# Designing an antibody Fv against PhnG

The target is the bacterial phosphonate C-P lyase system protein PhnG: MKYDADYVMCECPLEPLKGFVEEIEKDYPVRVVKSPDVCLTMVRAEDSLEKQEFYLGEVLTTECEVEVQGEAGYGLCIGEEPVRGYCIAVMDALVRCASDDRRIKEFLDGQSEAVHQSEKEEYARSLQTRVDFKLMEED

The starting Fv, numbered sequentially along each chain, is: VH: EVQLQQSGPELVKPGASVKMSCKASGYYSLKFAINWVKQSHGKSLEWIGRIFPALDEIFYNQKFKGKATLTVDKSSRTAHMELRSLTSADSALYFCVRSLDVNLKVMAYWGQGTTVTVSS VL: DILLTQSPAILSVSPGERVSFSCRASQSLLLFLHWYQQRTNGSPRLVIKYTNQLQSGIPSRFSGSGSGTDFTLSINSVESEDIADYYCQQSDSYPFTFGGGTKLEIK

This is the structural model for those sequences.
């Protein structure tokens, strides 16, 4: 299975992510465009029988925007996660402006494998019940 | 400008409980978090906890778990903090602090403080 | 808990001088460090958020800098109204914690 890099960053352990960003910032100065902000975001779901959207509730989401070497980076994650939101934004910019730096790909690959393995174990336990959600931008 | 109005000073005996209130004027929404902060002897600042009424979420500093109880009356939009089993160590100035936006990312708007004096 | 160490405890400067307040963290905060001013008998007032962002209503003579574990609040030309205690506060991790404060005095 392959995972989207944004999904991996939302699900990976925070401390390794924070530690990596702390080290990489020594080599890549970061400019904050939009500080980490936590907002209520409306969540909609689709009724599987009637295929209609209905209001499910509101959740906190975190968003952040940075710039690294002229490349924009965007961080979005579910929850009150300002540190994670910032780190995701930094990594998003780095994958574009620092594609030749092997440290970035190696970190992302390692986290992707960790998330993939964790989800295989959870899937084996859960017996396959899933609910799909759509997240909406907070107004 | 947002102003938080806190209840008046409390003089209480050891072992008692006290409940103080915090109400915002101006732009007031249940989408803001209310933090509580203790200031001892006009200097030391300690974060007690935060309540976020929109999602009924409460976080406590572990140091104050069991000592402080945070609530919000949503109809009157009034936050409360109750301190129980008071000792002289609880004598302090207590602030409520509203977040800058929906969450407690930044503690921005401070009340005037409620003085609690515990005397034997 | 993240320890914030402010130094020195007291800064004494002449009107119009530049002054800098130091805050050092026991672990990296990235940008999650904020500064407050508290005048005698007053409530704390947010001055700088996220290391270097000036809060609305705060004079432009205030600025912030730093990253990681070392942070600075600066006033480029001190005025008498700046006499206060200054605190740093981190929002990187719960529980939120404050520095011990630095008192600014005007000679």
């Amino acid at each position: 299975m392959k995972y989207d890099a944004d999904y991996v960053m939302c699900e990976c352990p925070l401390e390794p992510l924070k530690g990596f960003v702390e080290e990489i910032e020594k080599d890549y100065p970061v400019r904050v465009v939009k500080s980490p902000d936590v907002c209520l975001t409306m969540v909609r779901a689709e009724d599987s029988l009637e295929k209609q959207e209905f209001y499910l509730g509101e959740v906190l989401t975190t968003e952040c925007e940075v710039e690294v070497q002229g490349e924009a980076g965007y961080g979005l994650c579910i929850g009150e996660e300002p540190v994670r939101g910032y780190c995701i934004a930094v990594m998003d910019a780095l994958v574009r402006c620092a594609s030749d730096d092997r440290r970035i790909k190696e970190f992302l690959d390692g986290q992707s494998e960790a998330v993939h393995q964790s989800e295989k174990e959870e899937y084996a336990r859960s017996l396959q019940t899933r609910v799909d959600f759509k997240l909406m931008e907070e107004d | 400008e947002v102003q938080l109005q806190q209840s008046g000073p409390e003089l209480v005996k050891p072992g008692a409980s006290v409940k103080m209130s915090c109400k915002a004027s101006g732009y007031y929404s249940l989408k803001f978090a209310i933090n509580w902060v203790k200031q001892s002897h006009g200097k030391s600042l300690e974060w007690i906890g935060r309540i976020f009424p929109a999602l009924d979420e409460i976080f406590y500093n572990q140091k104050f778990k069991g000592k402080a109880t945070l609530t919000v009356d949503k109809s009157s939009r009034t936050a409360h903090m109750e301190l129980r089993s008071l000792t002289s160590a609880d004598s302090a100035l207590y602030f409520c602090v509203r977040s800058l936006d929906v969450n407690l990312k930044v503690m921005a708007y401070w009340g005037q403080g409620t003085t609690v004096t515990v005397s034997s | 808990d993240i320890l914030l160490t402010q130094s020195p405890a007291i800064l004494s400067v002449s009107p119009g001088e530049r002054v800098s307040f130091s805050c050092r963290a026991s672990q990296s905060l990235l940008l999650f460090l904020h500064w407050y001013q508290q005048r005698t008998n007053g409530s704390p007032r947010l001055v700088i958020k996220y290391t270097n962002q000036l809060q609305s209503g705060i004079p432009s003579r205030f600025s912030g800098s730093g990253s990681g574990t070392d942070f600075t609040l600066s006033i480029n030309s001190v005025e008498s109204e700046d006499i206060a205690d200054y605190y740093c506060q981190q929002s990187d991790s719960y529980p939120f914690t404050f520095g011990g404060g630095t008192k600014l005095e005007i000679k």

All structures are computed rather than measured, and each outcome reflects a prediction model's assessment of the interface.

## Round 1

What happens on changing light leucine 30 to isoleucine and light tyrosine 94 to leucine?

Predicted affinity falls sharply, so the starting design remains the incumbent, the best so far. There, light Leu30 rests against target Glu22 and Tyr86, while light Tyr94 hydrogen-bonds to target Glu80. Leucine lacks tyrosine's hydroxyl, and isoleucine branches closer to the backbone than leucine. Either difference could matter, but the variant has no reliable pose to inspect.

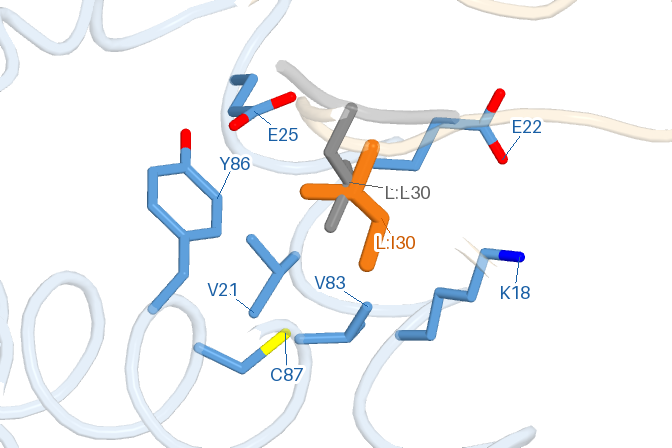
Light leucine 30 (gray) to isoleucine (orange), with target residues including Glu22 and Tyr86 in blue. Here and below, any dashes link polar atoms that lie close in one sampled model; the text goes by what most predictions agree on, which may be fewer bonds.

## Round 2

How does the design fare with heavy lysine 105 to arginine and light aspartate 92 to tyrosine?

The pair is predicted to be beneficial and gives a new incumbent. In CDR-H3, heavy Arg105 keeps lysine's salt bridge to target Glu80 and contact with Pro82, and also reaches Val38. Light Tyr92 trades a salt bridge with target Lys18 for a hydrogen bond, and lies against Lys18 and Val83. The broader packing may outweigh contacts lost at light Ser28 and Phe32, though neither substitution can be credited alone.

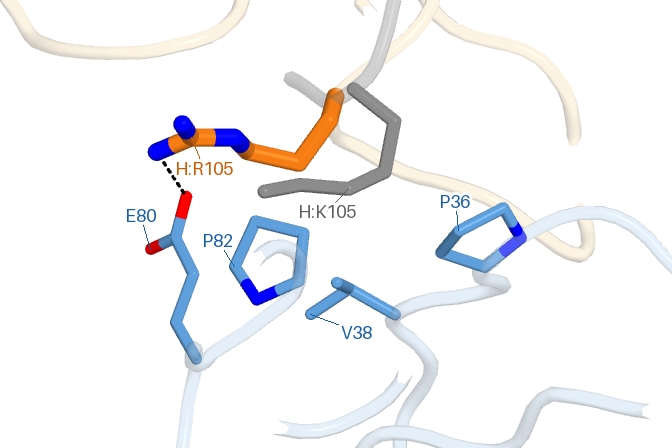
Heavy lysine 105 to arginine, with target Val38, Glu80 and Pro82.

## Round 3

What follows from heavy phenylalanine 52 to tryptophan, heavy asparagine 103 to tyrosine, heavy arginine 105 to valine and light serine 28 to lysine?

By the model, this variant is far less likely to bind. In the incumbent, heavy Phe52 covers target Leu40 and Leu60, and heavy Asn103 hydrogen-bonds to target Asp37 and the backbone of Pro36 and Val38. Larger side chains may fit poorly at both sites. Valine cannot keep arginine's salt bridge, and light Ser28's hydrogen bond to target Glu22 is also at stake. The new contacts are too uncertain to read.

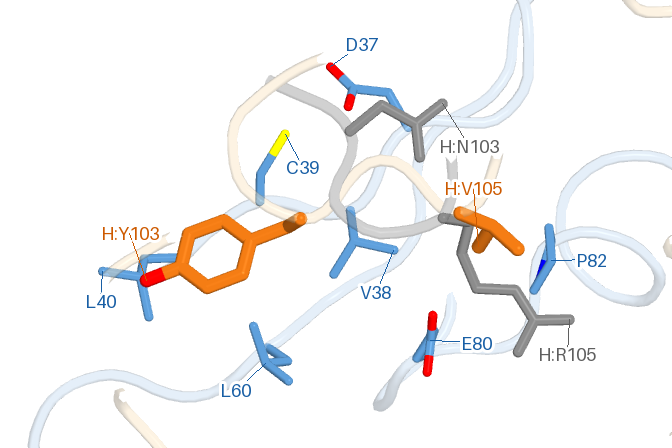
Heavy asparagine 103 to tyrosine and arginine 105 to valine, with target Asp37, Val38 and Glu80.

## Round 4

What is the effect of heavy lysine 31 to arginine, heavy asparagine 103 to tyrosine, light leucine 31 to tryptophan and light tyrosine 50 to methionine?

The set is predicted to be strongly deleterious, and no dependable pose emerges. Arginine preserves the charge that pairs heavy Lys31 with target Glu58, but heavy Asn103's amide is again removed. Tryptophan may crowd light Leu31's place against target Val32, Pro36 and Tyr86, and methionine cannot reproduce light Tyr50's hydrogen bond to the target backbone at Pro36.

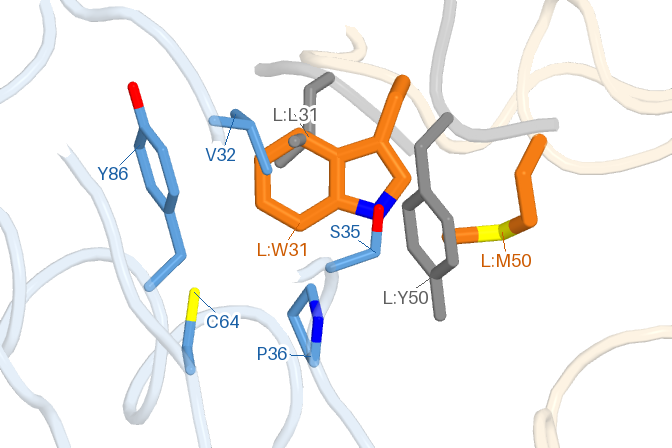
Light leucine 31 to tryptophan and tyrosine 50 to methionine, with target Val32, Pro36 and Tyr86.

## Round 5

What comes of heavy lysine 31 to glycine, heavy asparagine 103 to methionine, light leucine 31 to isoleucine and light phenylalanine 32 to leucine?

Predicted affinity drops steeply. The heavy substitutions remove the groups that bond to target Glu58 and the Pro36 to Val38 stretch. The light ones reshape CDR-L1, where Phe32 meets target Pro36, Pro82 and Val83. Both polar bonding and packing may suffer, but the model cannot place this variant with confidence.

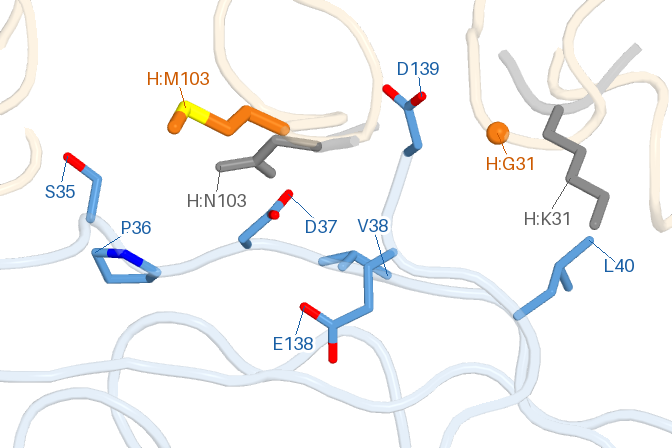
Heavy asparagine 103 to methionine and lysine 31 to glycine, with target Pro36, Asp37, Val38 and Leu40.

## Round 6

How do heavy leucine 55 to methionine and light leucine 30 to isoleucine affect the design?

Binding becomes much less likely, by the model, and the pose is unresolved. In the incumbent, heavy Leu55 sits on target Leu40 and Leu60, and light Leu30 on the target's helices. Both replacements are hydrophobic, suggesting that shape matters at one or both sites.

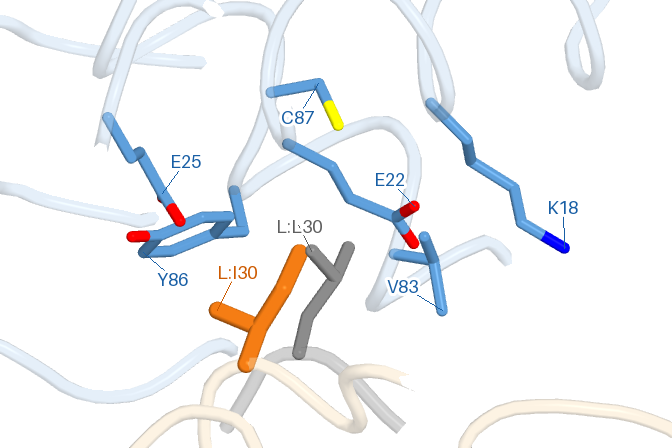
Light leucine 30 to isoleucine, with target Lys18, Glu22 and Tyr86.

## Round 7

What happens with heavy asparagine 103 to glutamate and light phenylalanine 32 to leucine?

Together they are predicted to be highly deleterious. Heavy Glu103 loses asparagine's hydrogen bonds and puts a negative charge beside target Asp37, which probably repels it. Light Leu32 still touches target Pro36 but no longer reaches Pro82 or Val83, and the neighbouring light leucines also lose packing. A new hydrogen bond from light Tyr50 to target Asp37 apparently cannot compensate.

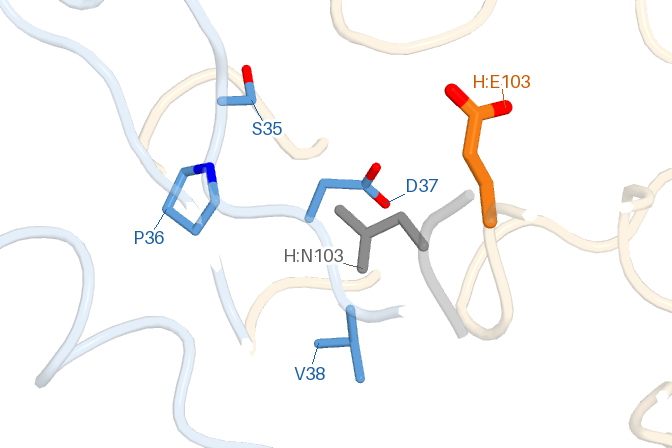
Heavy asparagine 103 to glutamate, with target Pro36, Asp37 and Val38.

## Round 8

Where do heavy arginine 50 to tyrosine and heavy leucine 55 to tryptophan lead?

Predicted affinity falls far below the incumbent's. Tyrosine lacks the charge for heavy Arg50's salt bridge to target Glu80, and tryptophan may be too bulky for leucine's seat on target Leu40 and Leu60. Without a trustworthy pose, both explanations are tentative.

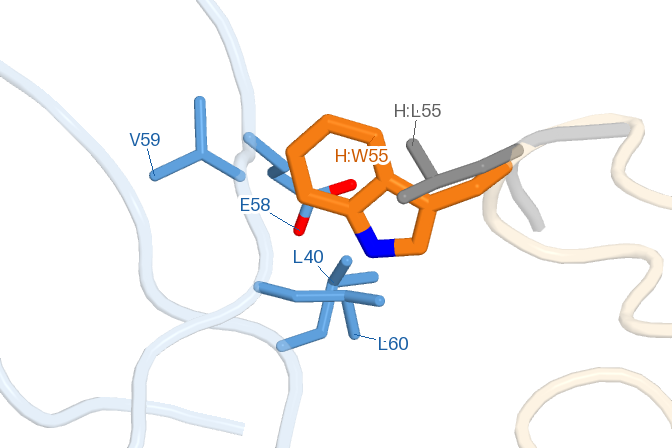
Heavy leucine 55 to tryptophan, laid onto the incumbent's pose, with target Leu40 and Leu60.

## Round 9

What results from heavy valine 106 to isoleucine and light serine 91 to asparagine?

Predicted affinity rises, and this variant becomes the incumbent. Neither position touches the target consistently, before or after. Elsewhere, light Phe32 regains target Tyr86 while light Leu31 loses target Pro36. The contacts do not clearly explain the gain, although an indirect effect on loop shape is possible.

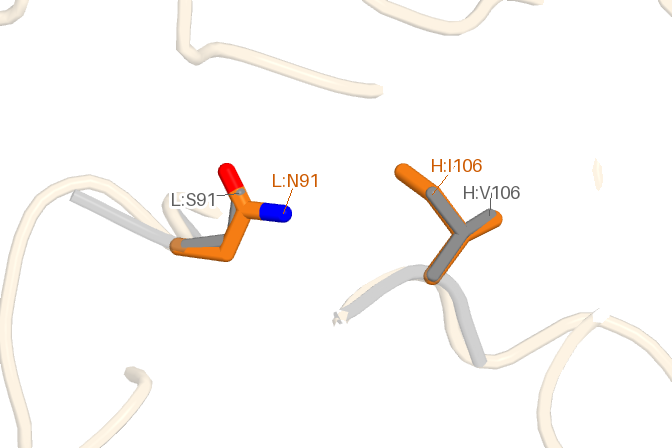
Heavy valine 106 to isoleucine and light serine 91 to asparagine, with no target residue near enough to draw.

## Round 10

How does the design respond to heavy valine 102 to isoleucine, heavy arginine 105 to tyrosine, light serine 28 to asparagine and light tyrosine 92 to serine?

It is less likely to bind, by the model, so the incumbent stays. Heavy Tyr105 preserves arginine's packing but loses the salt bridge to target Glu80. Light Asn28 loses the hydrogen bond to target Glu22, and light Ser92 still bonds to target Lys18 but gives up tyrosine's packing. Heavy Ile102, like valine, only grazes the target, so the other substitutions seem likelier causes.

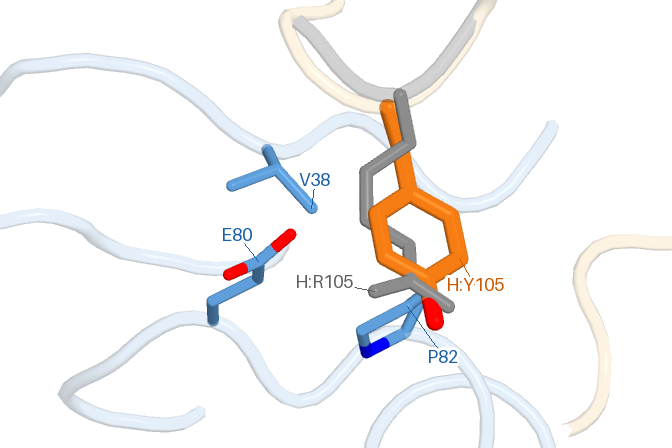
Heavy arginine 105 to tyrosine, with target Val38, Glu80 and Pro82.

## Round 11

What do heavy phenylalanine 52 to valine and light tyrosine 50 to methionine do?

They bring a large fall in predicted affinity. Heavy Val52 loses contact with target Leu40 and Leu60, presumably because it is too short. Light Met50 stays against target Ser35 and Pro36 but lacks tyrosine's hydrogen bond to the backbone. Heavy Asn103 also loses its bond to target Val38, and light Phe32 its contact with target Tyr86.

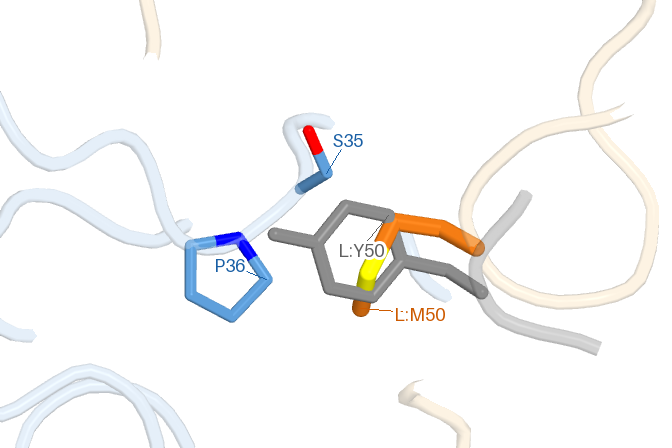
Light tyrosine 50 to methionine, with target Ser35 and Pro36.

## Round 12

What about heavy phenylalanine 59 to isoleucine, heavy leucine 104 to tyrosine, light serine 28 to lysine and light leucine 31 to serine?

The combination is predicted to be severely deleterious, and its pose is uncertain. In the incumbent, heavy Phe59 only brushes target Glu80, whereas heavy Leu104 pairs backbone to backbone with target Val38 and nestles against Val38 and Leu60. Tyrosine might strain that pairing. The light substitutions may also cost the hydrogen bond to target Glu22 and hydrophobic contact with target Val32 and Tyr86.

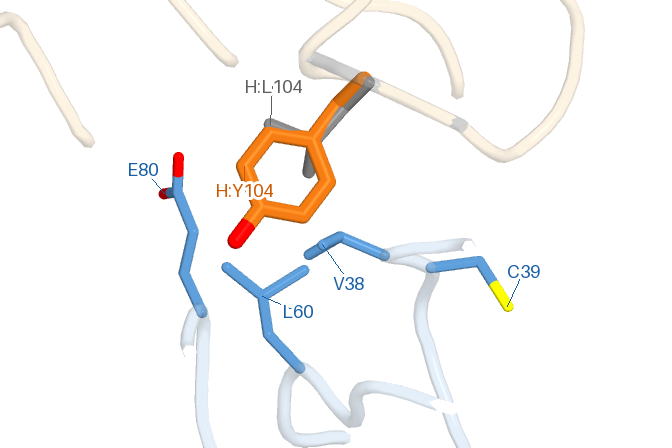
Heavy leucine 104 to tyrosine, laid onto the incumbent's pose, with target Val38 and Leu60.

## Round 13

What is the outcome of heavy valine 102 to methionine and light tyrosine 92 to arginine?

The model finds binding far less likely. Heavy Met102 turns a glancing contact with target Cys39 into packing. Light Arg92 retains contact with target Val83, but replaces the hydrogen bond to target Lys18 with a close approach of positive charges. Repulsion is a plausible cause, and heavy Asn103's bond to target Val38 disappears too.

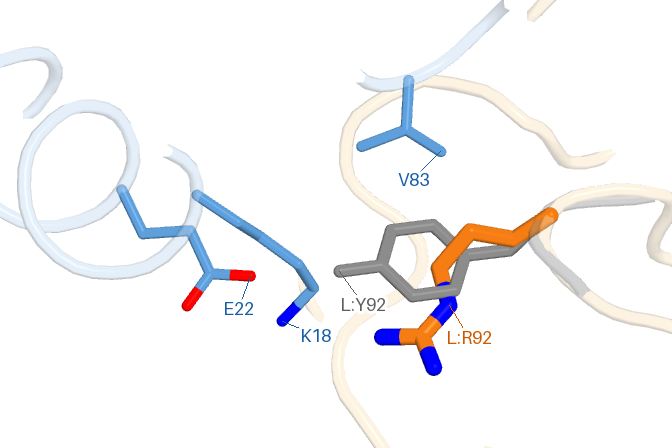
Light tyrosine 92 to arginine, with target Lys18, Glu22 and Val83.

## Round 14

What follows from heavy leucine 100 to serine, heavy valine 102 to serine, heavy leucine 104 to isoleucine and light tyrosine 92 to aspartate?

The set is predicted to be beneficial and is carried forward. Light Asp92 gives up tyrosine's packing but restores the salt bridge to target Lys18, which also gains contacts with light Leu30 and the backbone of light Ser28. Heavy Ile104 keeps leucine's contacts, while heavy Ser100 and Ser102, like their predecessors, make little or no contact. The gain may therefore arise around target Lys18, though no substitution is tested alone.

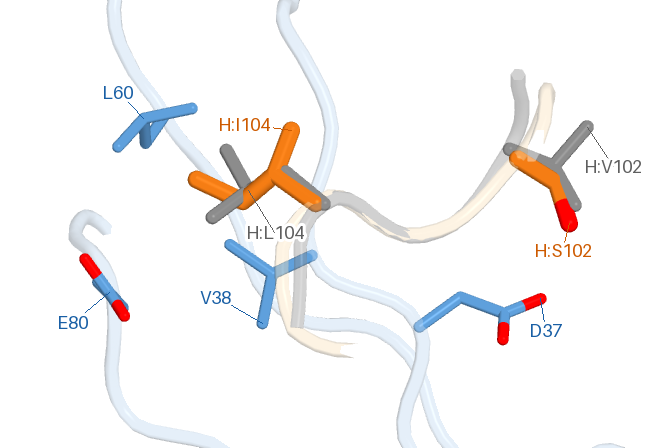
Heavy leucine 104 to isoleucine and valine 102 to serine, with target Asp37, Val38 and Leu60.

## What PhnG wants from a binder

The best design comes from round 14 and is far more likely to bind than the start, by the model. It carries heavy Ser100, Ser102, Ile104, Arg105 and Ile106 and light Asn91, with light Asp92 restored: VH: EVQLQQSGPELVKPGASVKMSCKASGYYSLKFAINWVKQSHGKSLEWIGRIFPALDEIFYNQKFKGKATLTVDKSSRTAHMELRSLTSADSALYFCVRSSDSNIRIMAYWGQGTTVTVSS VL: DILLTQSPAILSVSPGERVSFSCRASQSLLLFLHWYQQRTNGSPRLVIKYTNQLQSGIPSRFSGSGSGTDFTLSINSVESEDIADYYCQQNDSYPFTFGGGTKLEIK

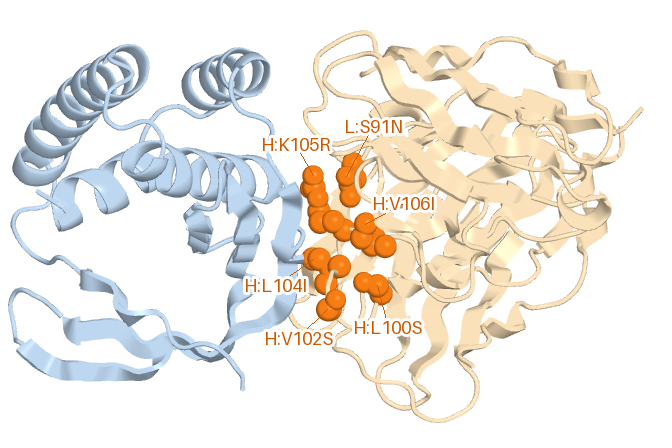
The final complex, with the target pale blue, the binder pale orange and side chains that differ from the start as orange spheres.

The predictions favor complementary charges: heavy Arg50 and Arg105 at target Glu80, supported by light Tyr94's hydrogen bond, and light Asp92 at target Lys18, where tyrosine also serves. Along target Pro36 to Val38, they favor hydrogen bonds from heavy Asn103, light Tyr50 and the backbone of an aliphatic residue at heavy position 104.

For packing, they favor aromatic rings alongside leucines: heavy Phe52 and Leu55 over target Leu40 and Leu60, and light Leu30, Leu31 and Phe32 around target Tyr86.

The model disfavors variants that add a negative charge beside target Asp37 or a positive one beside target Lys18, replace heavy Asn103, or resize these packing residues. Because every round combines substitutions, each preference for a single position remains an inference.